# Designing a minibinder against a DUF1048 protein

A helical tryptophan, lying between a methionine and a phenylalanine-bearing loop, was the landmark of this site on a DUF1048 domain-containing protein from Bacillota. The starting design was a helical minibinder of 92 residues.

Target sequence: MNFWEKITGSDMTKEMKTFESRAKKLPADYQTAWKQINANLWPHSDFTGRNLMPILDGVLGLLEETAADGQRVQEVLGDDIKGFCSALAGEEGAKVLSRQVARAAQQ

Starting binder: MTKEEVMEEVKKEMYEAGLGSEPESYLMTFYLVRGAQVILEEANSPEEALQLYKEALDEWPDYFKDEDLKLTEEQRQKAIQIYEEDLKKLNQ

In silico complex, binder last:
């Protein structure tokens, strides 16, 4: 049995494929933000990666909803994507995401 | 440094090196880090950990067929360099 087969599961690869398929349907400015979000979130993953998949799913859902509403990506994420991602990766990440969903709904 | 501290340094440095800088390829860096972590937990010495990591990376193309997960020789060498340098910090 190959080393990588032993320590990986197919689930994360499939989830990321699904996320990338969804992200490619976004407007160009949102796709740029998605790339920046990934660059700033993945360093906060644990060694199993399980903490990260729900966060990526939630952020992508936020991007999809707000893009469909015609909002500008900066109005939803602000100008500090690195800071946004750091907050998402912290213990209060679910509250951060819920707050941004509420802000987007009121804009 | 403890094994846990060494692995946090490895993780930070591999992501900073941009070993998979597209969203599709950050998963590649995650697997590179996870492989290093699993090996360090089982190895009997830093030298053995490094050798096992090199051997694992030789197996990479036999398992990861996806173009987004292809490991170039440059990426392979950089991952090994980071791991080797950080392994020197173990128990220091």
């Amino acid at each position: 049995m190959n080393f990588w087969e032993k320590i990986t599961g197919s689930d994360m690869t499939k989830e990321m494929k699904t996320f990338e398929s969804r992200a490619k349907k976004l407007p160009a400015d949102y796709q740029t933000a998605w790339k920046q979000i990934n660059a700033n979130l993945w360093p906060h993953s644990d060694f199993t990666g399980r903490n990260l998949m729900p966060i990526l799913d939630g952020v992508l859902g936020l991007l999809e909803e707000t893009a469909a509403d015609g909002q500008r990506v900066q109005e939803v994420l602000g100008d500090d994507i690195k800071g946004f991602c750091s907050a998402l990766a912290g213990e209060e990440g679910a509250k951060v995401l819920s707050r941004q969903v509420a802000r987007a709904a009121q804009q | 440094m403890t094994k846990e501290e060494v692995m946090e340094e490895v993780k930070k440095e591999m992501y900073e090196a941009g070993l998979g800088s597209e969203p599709e390829s950050y998963l590649m860096t995650f697997y590179l880090v996870r492989g290093a972590q699993v090996i360090l937990e089982e190895a009997n010495s830093p030298e053995e950990a490094l050798q096992l990591y090199k051997e694992a990376l030789d197996e990479w193309p036999d398992y990861f067929k996806d173009e987004d997960l292809k490991l170039t020789e440059e990426q392979r060498q950089k991952a090994i360099q980071i791991y080797e340098e950080d392994l020197k910090k173990l128990n220091q």

All structures were modelled, and each mutation's effect on binding was judged from a computed interface score rather than measured. Each step tested a mutation on the working design, meaning the best one so far.

## The face around target Trp42

Step 1 was p.Tyr26Gln, in the binder's second helix, where the tyrosine lay against target Asn38, Ala39 and Trp42. Predicted affinity increased, and the mutant became the working design. Gln26 kept those neighbours, while binder Leu27 now reached Trp42. A slimmer polar side chain may have let the helix settle more comfortably.

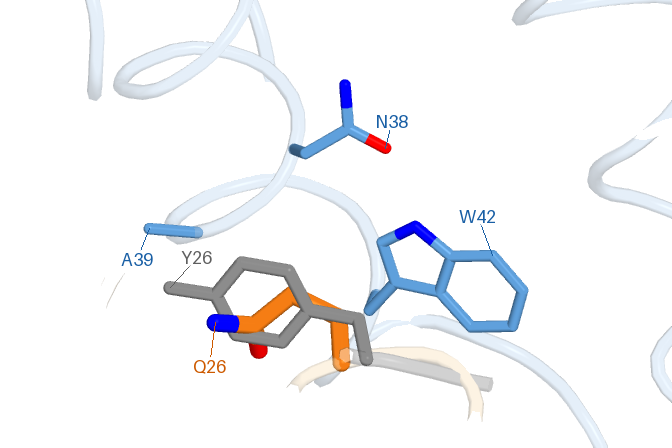
The p.Tyr26Gln mutation beside Asn38, Ala39 and Trp42, with the old side chain gray, the new one orange and target residues blue. Only one of the repeated predictions is pictured each time, with dashes for its possible hydrogen bonds; some don't hold up in repeat predictions, and the text doesn't count them.

Step 2, p.Gln26Arg, put a long, positive side chain in place of the glutamine touching that same trio. It was inferior by the score, so glutamine stayed. Arginine met the same residues, but binder Tyr31 lost a hydrogen bond to the backbone of target Thr13. Covering a charge without an opposite charge to pair with was a possible cost.

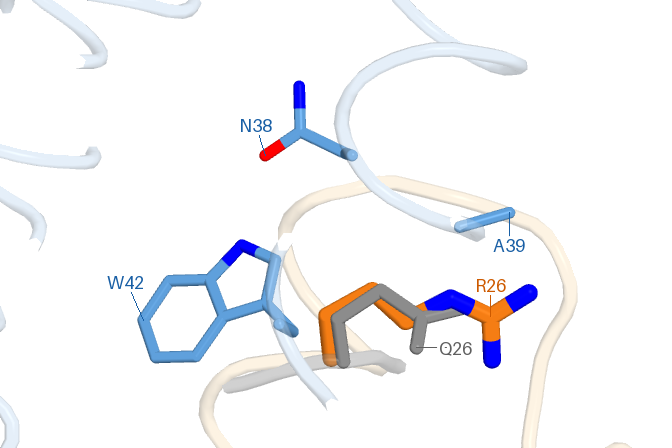
Binder p.Gln26Arg with target Asn38, Ala39 and Trp42.

In step 3, p.Tyr15Val replaced a ring on the binder's first helix that rested on target Trp42 and Pro43. The result was a much poorer predicted binder. Valine only grazed Pro43, and binder Gln26 lost touch with target Ala39. Aromatic rings sit well against tryptophan and proline, and valine was probably too short to substitute.

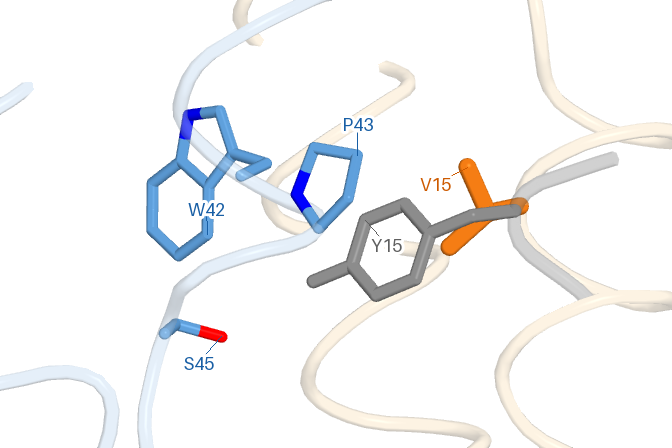
Binder p.Tyr15Val near target Trp42, Pro43 and Ser45.

Step 4 exchanged that same ring over Trp42 and Pro43 for a small amide, p.Tyr15Asn. Predicted affinity fell sharply, and Tyr15 was retained. Asparagine touched Pro43 but missed Trp42. Since both a nonpolar and a polar replacement fell short, the ring's reach and broad surface seemed to be what counted.

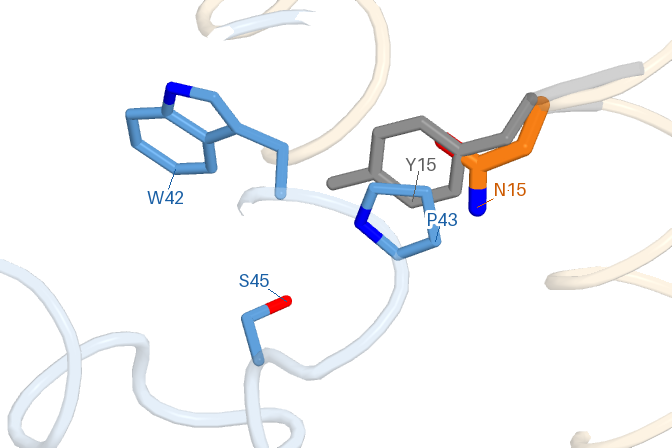
Binder p.Tyr15Asn shown with target Trp42, Pro43 and Ser45.

## Along the second helix

Step 5, p.Val38Ser, altered a binder residue that leaned on target Ile7. The score was essentially unchanged, and the working design kept valine. Serine scarcely reached Ile7, suggesting that this hydrophobic contact contributed little.

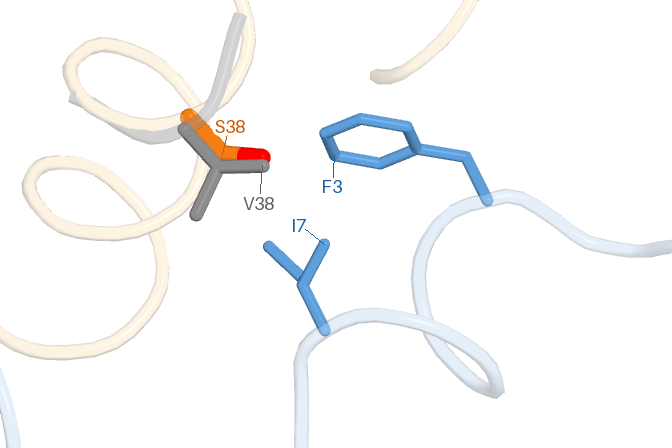
Binder p.Val38Ser next to target Phe3 and Ile7.

Step 6 tried p.Phe30Leu, where the binder's ring contacted target Met12, Trp42, Phe47, Thr48 and Gly49. Predicted affinity held about level, so Phe30 remained. Leucine kept these contacts apart from Phe47, and on Met12 the binder's Tyr31 took over from Leu27. An aromatic ring appeared unnecessary here. Tyr31 again lost its bond to the Thr13 backbone, which made that loss a weak explanation for step 2.

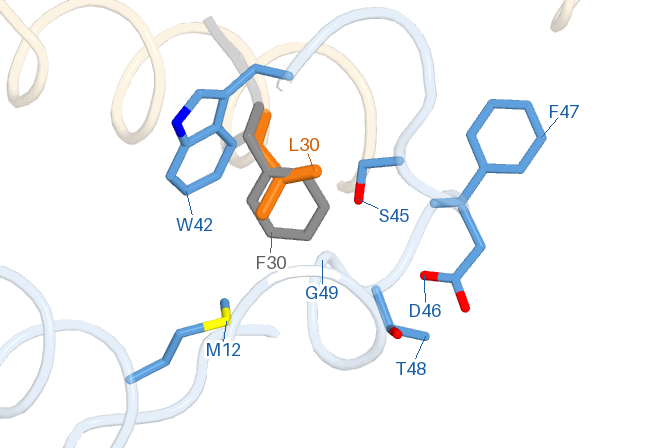
Binder p.Phe30Leu among target Met12, Trp42 and the stretch from Ser45 to Gly49.

## The target's N-terminus

Step 7 reversed a charge in the binder's third helix with p.Glu59Lys. The glutamate hydrogen-bonded to the backbone of target Phe3, while its own backbone bonded to target Asn2. The mutant was far inferior by the score. Lysine preserved the Asn2 bond but lost the one to Phe3. A carboxylate suits the exposed backbone NH groups at the start of a helix, so Glu59 probably served as a cap that lysine could not provide.

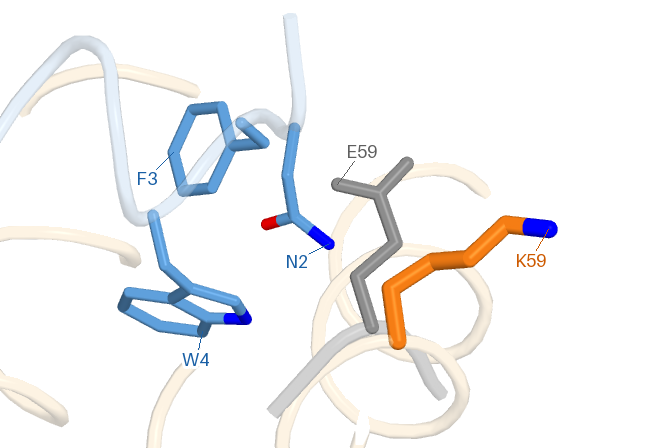
Binder p.Glu59Lys at target Asn2, Phe3 and Trp4.

## Between target Met12 and Trp42

Step 8 introduced p.Pro23Asp near the start of the binder's second helix, where proline nestled against target Glu20, Lys35 and Asn38. Predicted affinity decreased. Aspartate formed a salt bridge with Lys35, but binder Glu22 lost its own bridge to that lysine, and the proline's packing disappeared. The mutation apparently traded one ion pair for another while giving up a snug fit.

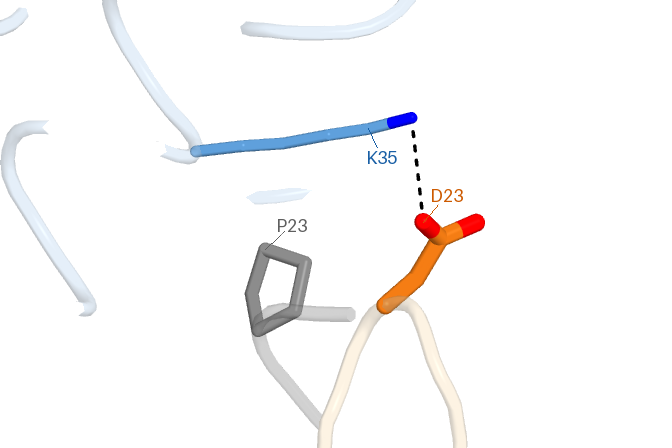
Binder p.Pro23Asp and target Lys35, with the old binder overlaid on the new pose.

Step 9, p.Leu27Val, shortened a binder side chain that spanned target Met12, Thr13, Met16 and Trp42. This made a far poorer predicted binder, and leucine stayed. Valine held on to Met16 and Trp42 but no longer reached Met12 or Thr13. It likely underfilled this largely hydrophobic patch, and its branching is also less favorable in a helix.

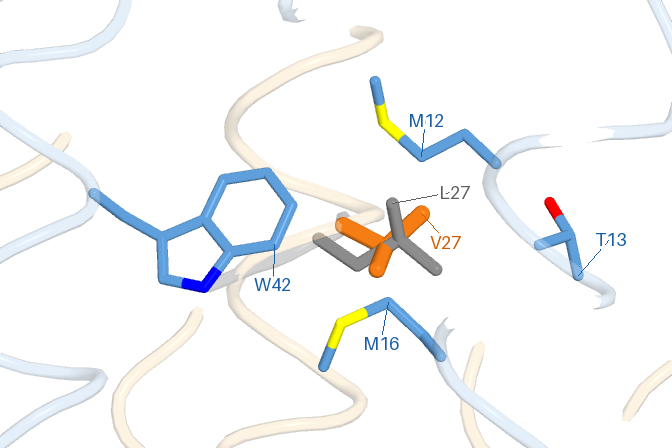
Binder p.Leu27Val among target Met12, Thr13, Met16 and Trp42.

## The N-terminal contacts and the Asn38 patch

Step 10 placed an aromatic ring, through p.Glu59Phe, where the binder's glutamate bonded to target Asn2 and Phe3. Predicted affinity dropped steeply. Both hydrogen bonds vanished, and the ring merely brushed target Trp4. As with lysine, the missing hydrogen-bond acceptor was the likely problem, despite the aromatic neighbourhood.

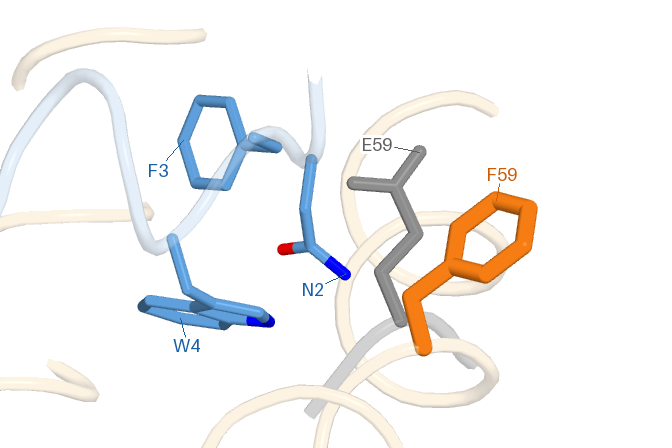
Binder p.Glu59Phe beside target Asn2, Phe3 and Trp4.

Step 11, p.Gln26Glu, kept the shape of the side chain lying on target Asn38, Ala39 and Trp42 but added a negative charge. It was a poorer predicted binder. The local contacts persisted, and binder Asp68 even gained a salt bridge to target Lys17. With size nearly constant, the cost of partly burying a charge was a plausible cause.

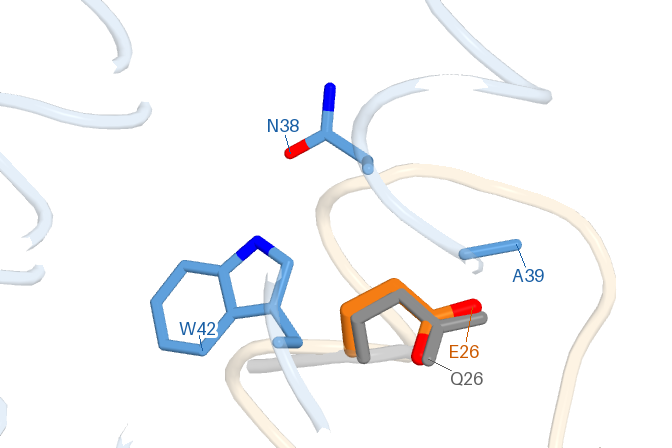
Binder p.Gln26Glu against target Asn38, Ala39 and Trp42.

In step 12, p.Gln26Lys swapped the amide on that patch for a flexible amine. It proved inferior by the score, leaving Gln26 in place. Lysine touched the same target residues. Taken with arginine and glutamate, this suggested that the patch disfavored either charge.

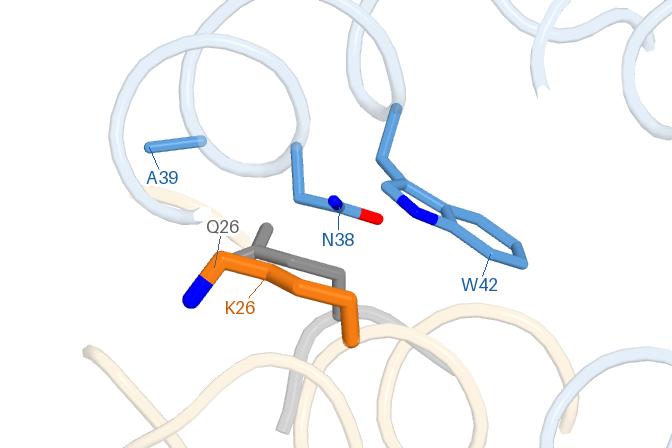
Binder p.Gln26Lys with target Asn38, Ala39 and Trp42.

Step 13 enlarged a residue in the binder's third helix with p.Ala56Ile. The alanine sat against target Phe3 and Trp4, and its backbone hydrogen-bonded to Trp4. Predicted affinity went down. Isoleucine still touched both rings, but the hydrogen bond was gone, as was binder Leu57's contact with Trp4. The added bulk probably nudged the tryptophan out of position.

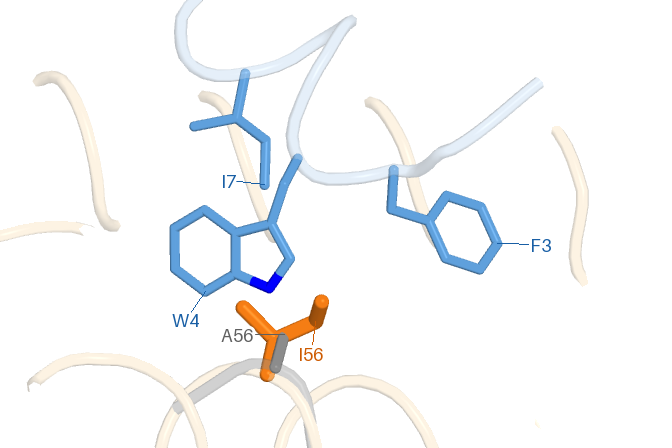
Binder p.Ala56Ile near target Phe3, Trp4 and Ile7.

Step 14, p.Gln26Trp, brought a large ring to the glutamine's spot on target Asn38, Ala39 and Trp42. The working design remained superior by the score. Tryptophan kept those contacts and binder Tyr15 gained a hydrogen bond to target Ser45, but binder Pro23 parted from target Lys35. Like the original tyrosine, it may have been too bulky, making neutral, medium-sized glutamine the best fit tried.

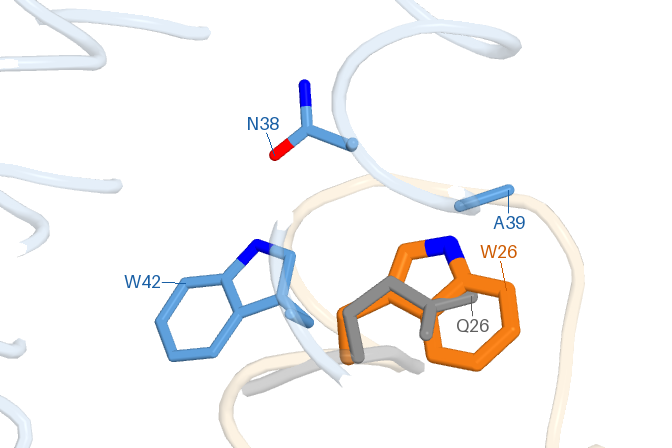
Binder p.Gln26Trp beside target Asn38, Ala39 and Trp42.

Step 15 was p.Gly35Ile, at a glycine in the binder's second helix that made only glancing contact with target Phe3, Trp4 and Ile7. Predicted affinity hardly moved, and glycine was kept. Isoleucine packed against all of them, but binder Ala56 lost its packing and hydrogen bond with Trp4. The gains and losses seemed to cancel.

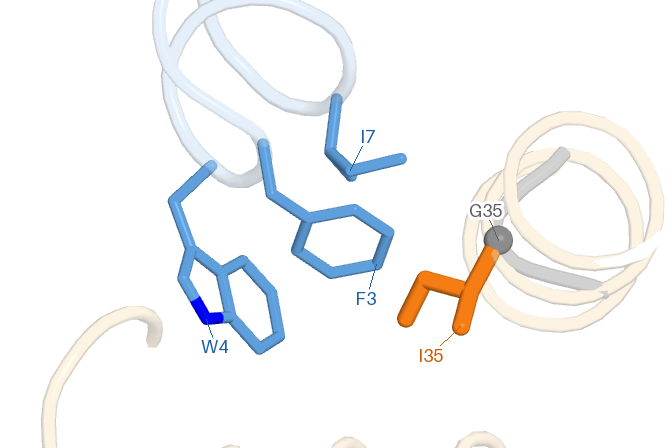
Binder p.Gly35Ile facing target Phe3, Trp4 and Ile7.

## The charged rim and the neighbouring Phe47 loop

Step 16, p.Glu22Met, changed a binder loop residue that lay against target Lys35 and formed a salt bridge with it. The mutant was a poorer predicted binder. Methionine lay instead on target Met16, Lys17 and Glu20, while binder Pro23 and Gln26 both lost contact with target Asn38. The salt bridge may have helped hold this end of the helix in place.

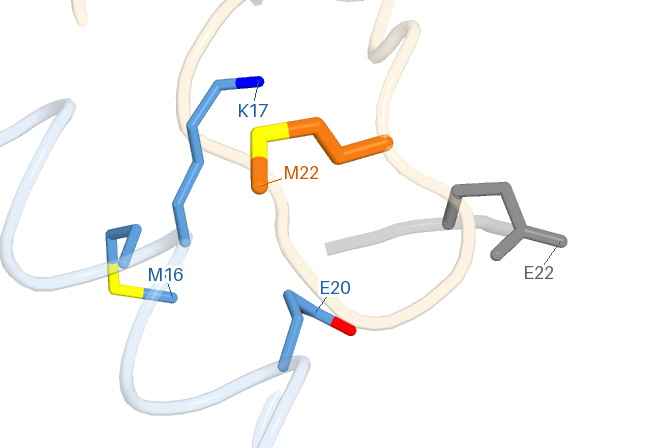
Binder p.Glu22Met with target Met16, Lys17 and Glu20, the old binder superimposed on the new pose.

Step 17, p.Phe30Gly, removed the binder side chain that touched target Met12, Trp42 and the loop from Phe47 to Gly49. Predicted affinity increased, and this became the working design. Glycine barely reached Phe47, but binder Tyr31 gained contact with Met12. Binder Glu24 also escaped a like-charge approach to target Glu20 and formed a salt bridge with target Lys17. Removing the bulk may have allowed a reseating that leucine did not, although the contacts alone did not establish the cause.

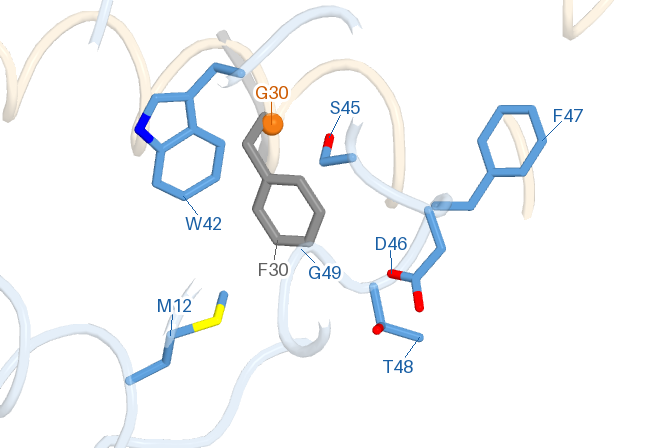
Binder p.Phe30Gly with target Met12, Trp42 and residues Ser45 through Gly49.

Step 18, p.Glu22Ala, trimmed the glutamate paired with target Lys35 in the Gly30 design. It was far inferior by the score and was not kept. Alanine made no lasting target contact. Binder Glu24 lost its bridge to Lys17 and again came close to Glu20, and binder Leu27 lost Trp42. As with methionine, removing the acid seemed to unsettle contacts well beyond its own.

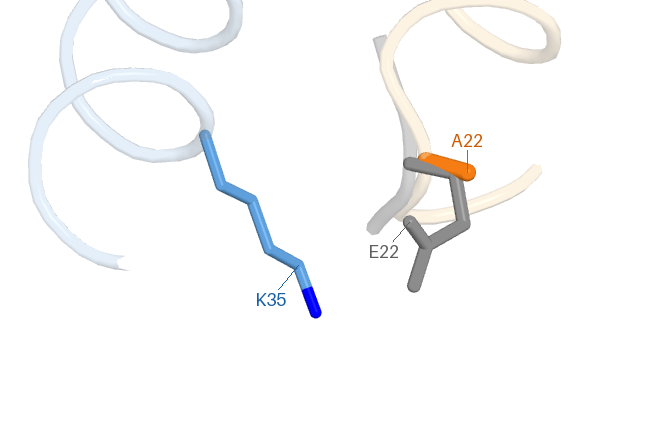
Binder p.Glu22Ala near target Lys35.

## What the target wants from a binder

The best design carried p.Tyr26Gln and p.Phe30Gly. It was a far better predicted binder than the start, with a confidently modelled interface.

Final binder: MTKEEVMEEVKKEMYEAGLGSEPESQLMTGYLVRGAQVILEEANSPEEALQLYKEALDEWPDYFKDEDLKLTEEQRQKAIQIYEEDLKKLNQ

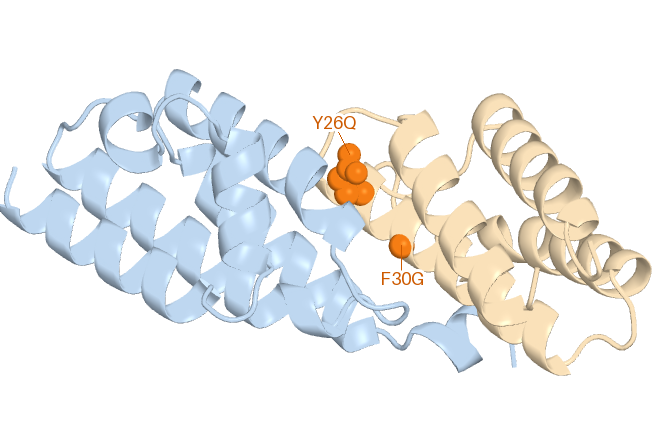
The final complex, with the target pale blue, the binder pale orange and side chains that differ from the start shown as orange spheres.

Around target Trp42, the predictions favored an aromatic ring at binder position 15, leucine's reach at 27 and a neutral, medium-sized amide at 26. Position 30 did best with no side chain, despite phenylalanine's extensive contacts.

At the rim, they favored Glu22 paired with target Lys35 and Pro23 packed beside it. At the target's N-terminus, they favored a hydrogen-bond acceptor like Glu59 for the Phe3 backbone and a small residue like Ala56 next to Trp4. Binder positions 35 and 38 tolerated the substitutions tried.

The predictions argued against shortening binder residues 15 or 27, removing the acids at 22 or 59, placing a charge or large ring at 26, and crowding position 56. Extra contacts were a poor guide when they displaced existing ones.